Reading a nanobody interface on a helix-turn-helix regulator

The nanobody covers a mostly helical surface on a helix-turn-helix transcriptional regulator from Capnocytophaga, where aromatic and aliphatic side chains lie among charged ones. Every structure and binding effect described here is computed rather than measured.

Target sequence: MGNLIQRATKKSEKILVKLRQLREEKRYNRETIAEFLNMDTSTYTRIENGQSHLRMDTFFAITEILGVSPISLFVEEEPYTFII

Starting nanobody: EVQLVESGGGVVQPGGSLRLSCAASGFTSDSYNMYWYRQAAGIERELIAAIASSGAILYVDSVKGRFTISRDNSENTMYLQMNSLRAEDTGLYYCARQDLSGSGFLYSFLSFLSWGQGTLVTVSS

Predicted structure:
Amino acid sequence: MGNLIQRATKKSEKILVKLRQLREEKRYNRETIAEFLNMDTSTYTRIENGQSHLRMDTFFAITEILGVSPISLFVEEEPYTFII
Amino acid sequence: EVQLVESGGGVVQPGGSLRLSCAASGFTSDSYNMYWYRQAAGIERELIAAIASSGAILYVDSVKGRFTISRDNSENTMYLQMNSLRAEDTGLYYCARQDLSGSGFLYSFLSFLSWGQGTLVTVSS
């Protein structure tokens, strides 16, 4: 990881992976989520796959639909034991 | 603004059934999503069921197969049929409405969910 922006991008991508996993666990298809968000299924798919930016308002709406706390999506898989 | 009134709550034994209603009054559009939330003592409200303008329906796992959301287009009313009630279902049940007639998703969210006052459901033996 070369710089701050690259590390932040990696964390953002992990959030998208978690959102997709949650949707799949709940057996919601992308079309259903897109309908609640009032967007085309293709638009939602590009966001979920990281091909379009995830806006914060869209992020909060997705977590509401999935019934999860937004904070839960920032939890690391592996905690750091040494801090700066 | 749209007013929402929940009704149909009460006291039932475990395994019982209740049917909640959410009646809307005021100016409404044809394009809106509706939601049921539940709040148990000491915790935040949680979404339990939703119905989109298109008719698409979502349930959280804890109510799936026991609760049925529906709406009556002619009466501007949403329903929640609750079967096989458990003690864990005890709480204050709120309906919420999200109009989609504004521009973009952000404007719908910011013009915002209208909430009812809630109807109490108590499941006890």
């Amino acid at each position: 990881m070369g710089n701050l922006i690259q590390r932040a991008t990696k964390k953002s991508e992990k959030i998208l992976v978690k959102l997709r996993q949650l949707r799949e666990e709940k057996r919601y298809n992308r079309e259903t989520i897109a309908e609640f968000l009032n967007m085309d299924t293709s638009t939602y798919t590009r966001i979920e796959n990281g091909q379009s930016h995830l806006r914060m308002d869209t992020f909060f709406a997705i977590t509401e639909i999935l019934g999860v706390s937004p904070i839960s999506l920032f939890v690391e898989e592996e905690p750091y034991t040494f801090i700066i | 603004e749209v007013q929402l009134v929940e009704s149909g709550g009460g006291v039932v034994q475990p395994g019982g059934s209740l049917r909640l209603s959410c009646a809307a009054s005021g100016f409404t559009s044809d394009s809106y999503n509706m939601y049921w939330y539940r709040q148990a003592a000491g915790i935040e409200r949680e979404l339990i069921a939703a119905i989109a303008s298109s008719g698409a329906i979502l349930y959280v796992d804890s109510v799936k197969g026991r609760f049925t959301i529906s709406r009556d287009n002619s009466e501007n009313t949403m329903y929640l049929q609750m079967n096989s009630l458990r003690a864990e279902d005890t709480g204050l049940y709120y309906c919420a409405r999200q109009d989609l007639s504004g521009s973009g998703f952000l404007y719908s969210f910011l013009s915002f969910l209208s909430w009812g006052q809630g109807t109490l459901v108590t499941v006890s033996s």

Numbering is sequential along each chain, and swaps always belong to the binder. At the start, binder Y35, A50, A52 and L58 surround target F36, while CDR3 reaches target L37, N38, D57 and A61.

The first variant, I57T/S108G, changes CDR2 and CDR3 residues that lack stable target contacts. With these swaps in place, the binder is predicted to match the starting design. Only G108 grazes the target, at D57, and neither swap is kept.

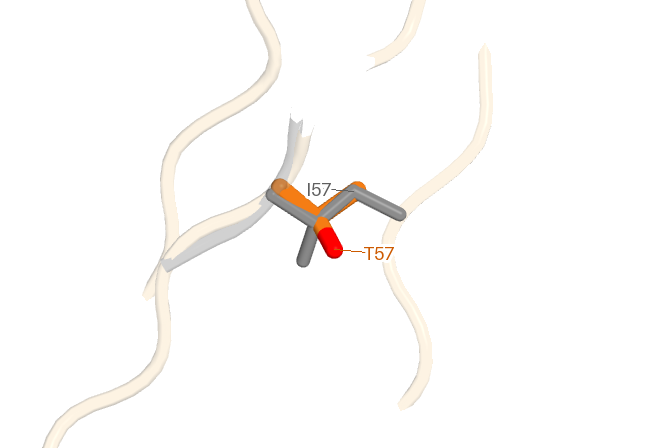
I57T has no target residue near enough to draw; close-ups show old side chains in gray, new ones in orange and target residues in blue. In every panel, a dashed line is a polar contact in that particular model; some don't hold up in repeat predictions, and the text doesn't count them.

In D30S/G104S/F105P, only F105 of CDR3 starts with steady contacts, against target L37 and A61. Predicted binding stays about level. P105 loses that packing and binder N33 loses its hydrogen bond, but binder D61 forms a salt bridge with target K26 and binder Y107 meets target D57, perhaps compensating. The starting design stays.

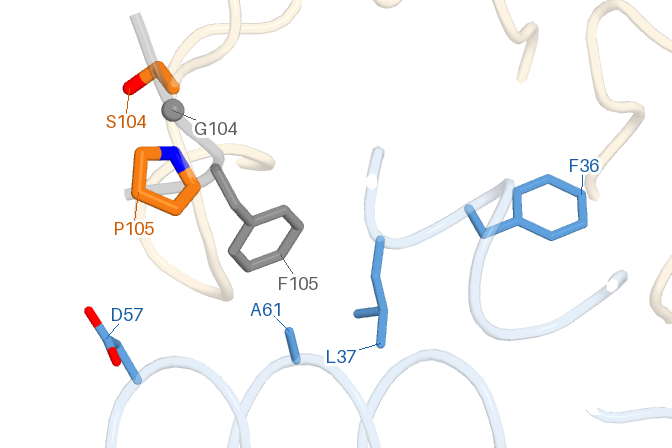
F105P and G104S are shown with target F36, L37, D57 and A61.

N33D/L106I replaces a CDR1 asparagine hydrogen-bonded to the backbone of target F36 and a CDR3 leucine resting on target D57. Once these are introduced, the modelled interaction weakens sharply. No reliable pose emerges. Aspartate lacks the amide's hydrogen-bond donor and brings negative charge near target E35, a plausible cause.

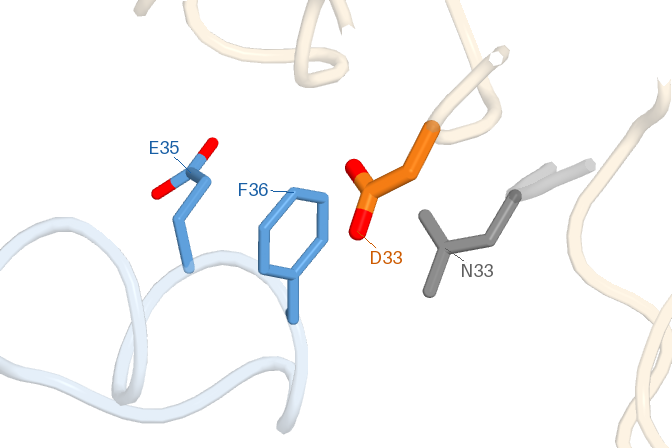
N33D is shown with target E35 and F36.

In S53A/L58I/S108G, neither serine has a steady partner, while L58 of CDR2 lies against target Y28, T32 and F36. The computed interaction gains strength over the starting design. I58 exchanges target T32 for I65, and A53 grazes target E35. Binder N33 shifts its hydrogen bond to that glutamate's backbone, binder S54 adds a backbone bond to the same residue, and framework L47 meets target E64. Isoleucine may fit the hydrophobic patch better, though its effect is not isolated. This becomes the best design so far.

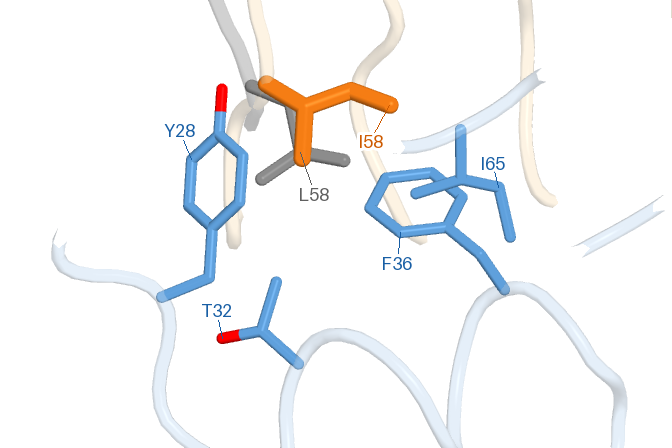
L58I is shown with target Y28, T32, F36 and I65.

A53G/I58M/L110E revisits both new CDR2 residues and changes L110 of CDR3, which covers target A61, E64 and I65. The modelled complex seems more loosely bound. G53 and M58 keep the same partners, but E110 sits near target E64, so repulsion and lost hydrophobic packing are likely costs.

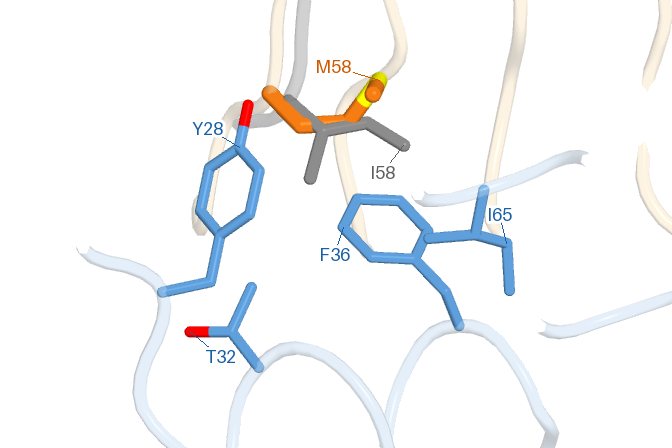
I58M is shown with target Y28, T32, F36 and I65.

N33F/S54A replaces CDR1 and CDR2 side chains that both hydrogen-bond to target E35. The binder is predicted to fall far short of the best design so far. Its placement is uncertain, but neither new side chain can form hydrogen bonds, which may explain the loss.

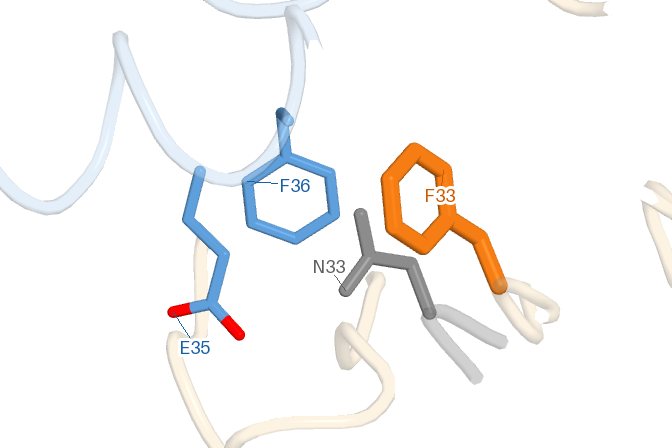
N33F is shown with target E35 and F36.

In N33D/A52M/L106F, N33 and CDR2's A52 both contact target E35 and F36, while L106 now has no stable partner. Predicted binding drops steeply, leaving no trustworthy pose. Aspartate may again be repelled, and methionine may overfill the alanine's space.

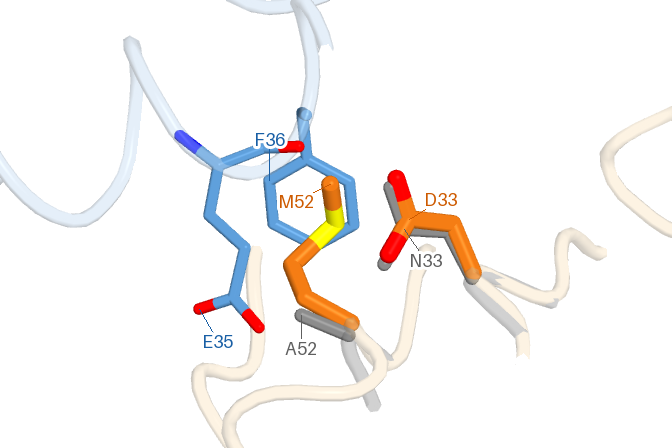
A52M and N33D, laid onto the earlier design's pose, are shown with target E35 and F36.

I58L/F105W changes the isoleucine touching target Y28, F36 and I65, along with a CDR3 phenylalanine now without steady contact. With both introduced, the computed interaction weakens. L58 keeps the same partners, W105 brushes target L37 and D57, and binder F109 replaces L110 against target A61. Either leucine's shape or the rearranged CDR3 could be responsible.

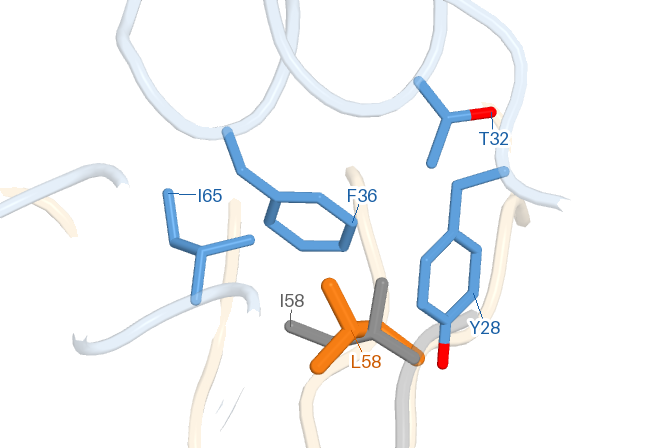
I58L is shown with target Y28, T32, F36 and I65.

Y35R/A50V alters CDR1 and CDR2 residues that press against target F36. The predicted interaction loses much of its strength against the best design so far. No dependable pose is found. A charge and extra bulk beside the target's ring probably suit it poorly.

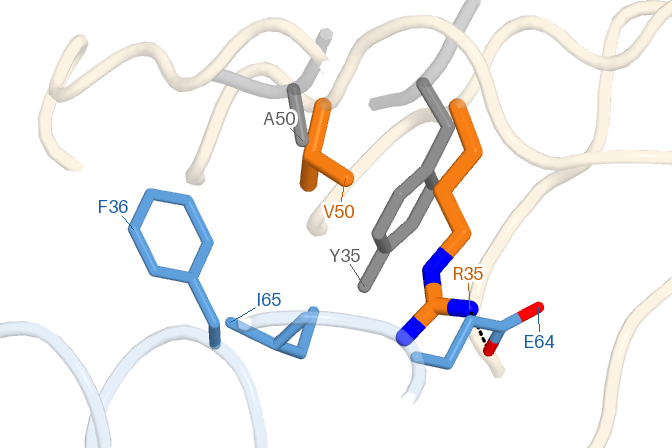
Y35R and A50V are shown with target F36, E64 and I65.

A52W/A53R/L110V replaces the CDR2 alanines beside target E35 and the leucine over target A61, E64 and I65. The modelled complex seems far more loosely bound. The new contacts cannot be read reliably, though tryptophan, like methionine, may be too large for binder position 52.

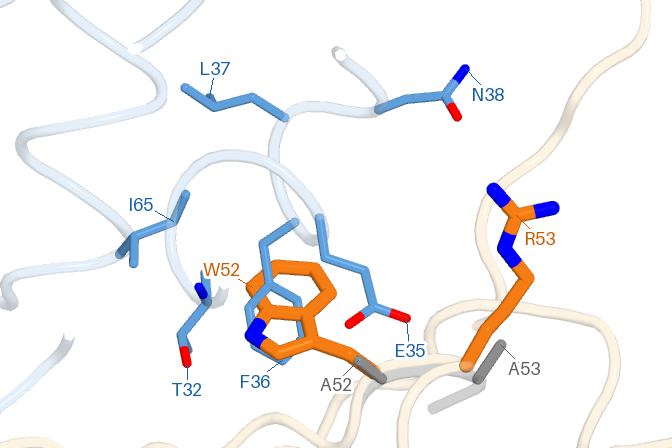
A52W and A53R, laid onto the earlier design's pose, are shown with target residues including T32, E35 and F36.

N33E/A56T changes the asparagine bonded to target E35 and a CDR2 alanine that skims target T32, E35 and F36. The binder is expected to underperform the best design so far by a wide margin. Its pose is unresolved. Every replacement tried for binder N33 lacks a side-chain donor, suggesting a shared cause, although each comes with other swaps.

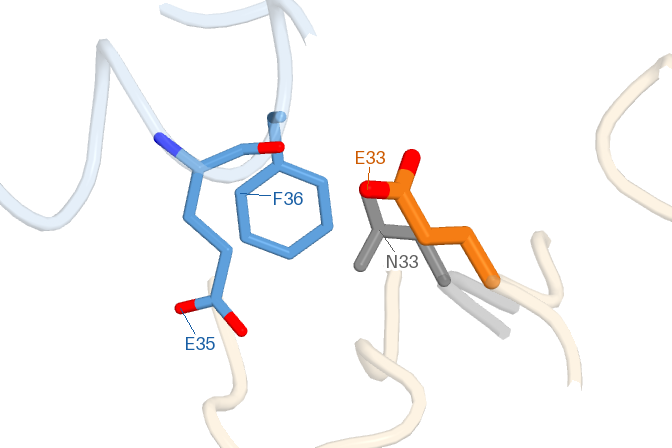
N33E is shown with target E35 and F36.

In Y35W/F109K, the CDR1 tyrosine rests on target F36 and the CDR3 phenylalanine has no steady contact. Predicted binding rises. The pose shifts: W35 spans target F36 and I65, and K109 grazes target D57 and A61. Binder Q98 bonds to the backbone of target F36, and binder L100 settles against target N38. The broader ring plausibly covers more hydrophobic surface, while lysine may suit the nearby acid. Both swaps are carried forward.

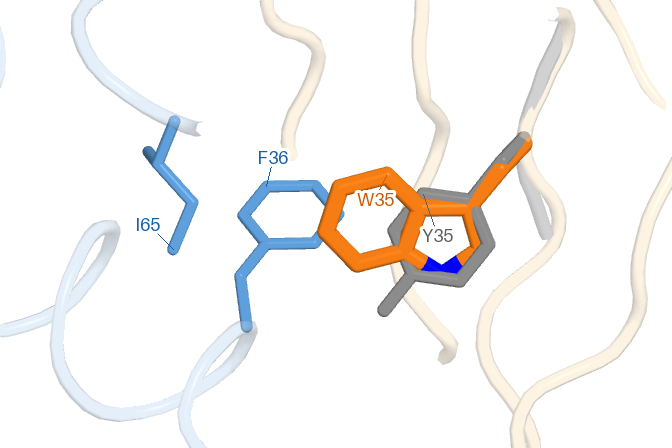
Y35W is shown with target F36 and I65.

A50G/I58L changes CDR2 residues lying against target F36, with I58 also reaching target Y28 and I65. Once the swaps are made, the modelled interaction weakens. G50 scarcely reaches the ring, and binder L58 and W35 both lose target I65, suggesting a less well filled hydrophobic cluster.

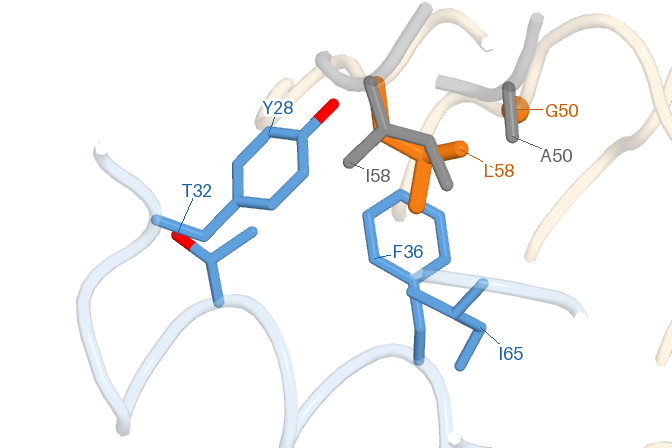
I58L and A50G are shown with target Y28, T32, F36 and I65.

In I51W/L100A, the CDR2 isoleucine only brushes target F36, while the CDR3 leucine leans on target N38. The computed interaction loses strength against the best design so far. W51 remains peripheral and A100 hardly reaches target N38, although the backbone of binder D99 now bonds to it. Lost leucine packing or poorly accommodated tryptophan could account for this.

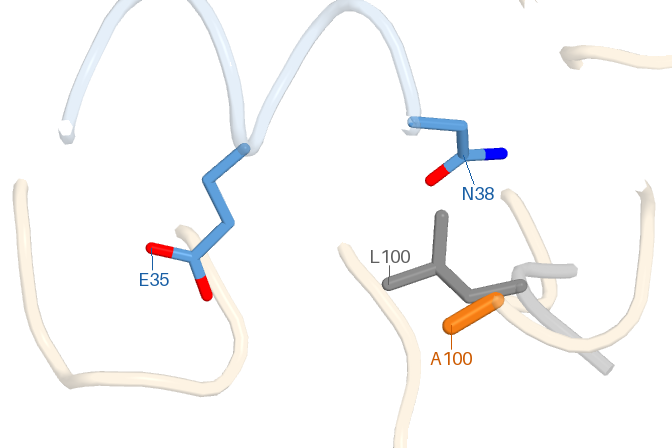
L100A is shown with target E35 and N38.

D99L/Y107G changes two CDR3 residues, an aspartate grazing target N38 and a tyrosine without a stable partner. The predicted complex seems more tightly bound. L99 still only grazes its neighbour, but the binder backbone forms new hydrogen bonds, from G107 to target R55 and from G108 to target L37 and T58. Binder K109 settles onto target D57. Glycine's small size and flexibility may let the loop lie closer. Both swaps are kept.

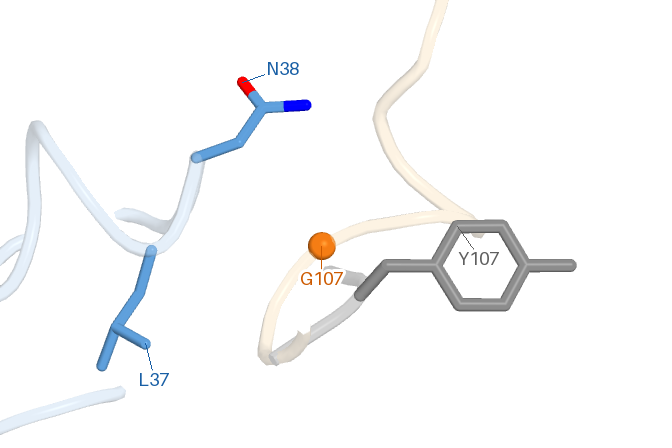
Y107G is shown with target L37 and N38.

A56I/L110I replaces the alanine skimming target T32, E35 and F36 and the leucine on target A61 and E64. The binder is predicted to do far worse than the best design so far. I56 presses against target E31, T32 and E35, and I110 keeps only target A61. Binder S54 loses its backbone bond to target E35, while binder L47 and I58 lose target E64 and I65, respectively. Added bulk may be displacing more useful contacts.

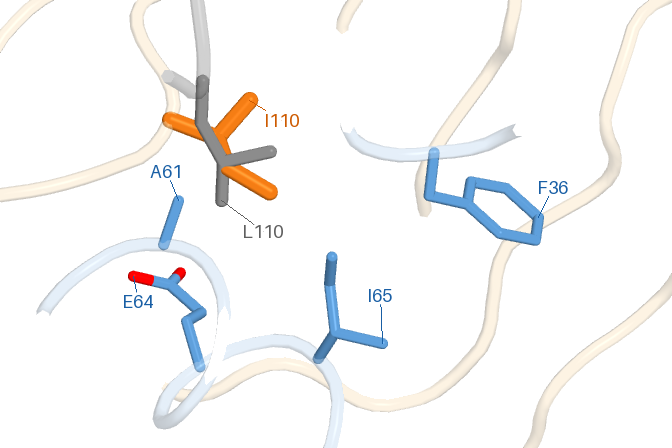
L110I is shown with target F36, A61, E64 and I65.

The best design overall carries Y35W/S53A/L58I/D99L/Y107G/S108G/F109K. It is predicted to bind far better than the start, with moderate confidence in the modelled interface.

Final sequence: EVQLVESGGGVVQPGGSLRLSCAASGFTSDSYNMWWYRQAAGIERELIAAIAASGAIIYVDSVKGRFTISRDNSENTMYLQMNSLRAEDTGLYYCARQLLSGSGFLGGKLSFLSWGQGTLVTVSS

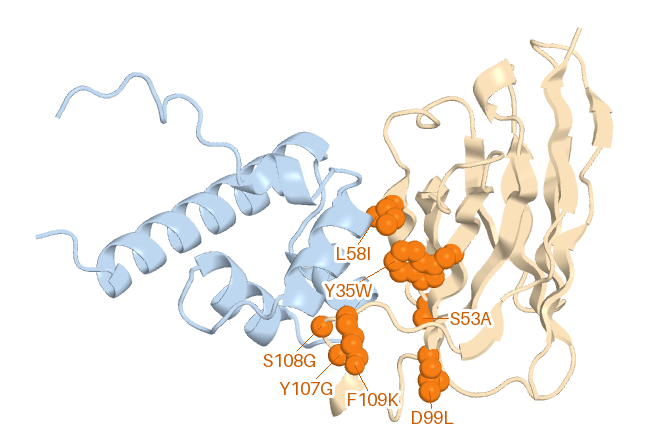
The final complex shows the target in pale blue and the binder in pale orange, with side chains that differ from the start as orange spheres.

The predictions favor a binder that encloses target F36 and neighbouring Y28 and I65, using tryptophan at binder position 35, isoleucine at 58 and small alanines at 50 and 52. Around this cluster, they favor hydrogen-bonding N33 and S54 facing target E35, leucine at 100 against target N38, and leucine at 110 against target A61 and E64. Glycines at binder positions 107 and 108 appear to let the CDR3 backbone bond directly to the target. Because swaps always come in groups, the cautions are inferences: avoid acidic side chains near target E35 and E64, charge against target F36, bulk at binder positions 52 and 56, and trimming the side chains that already fill the interface.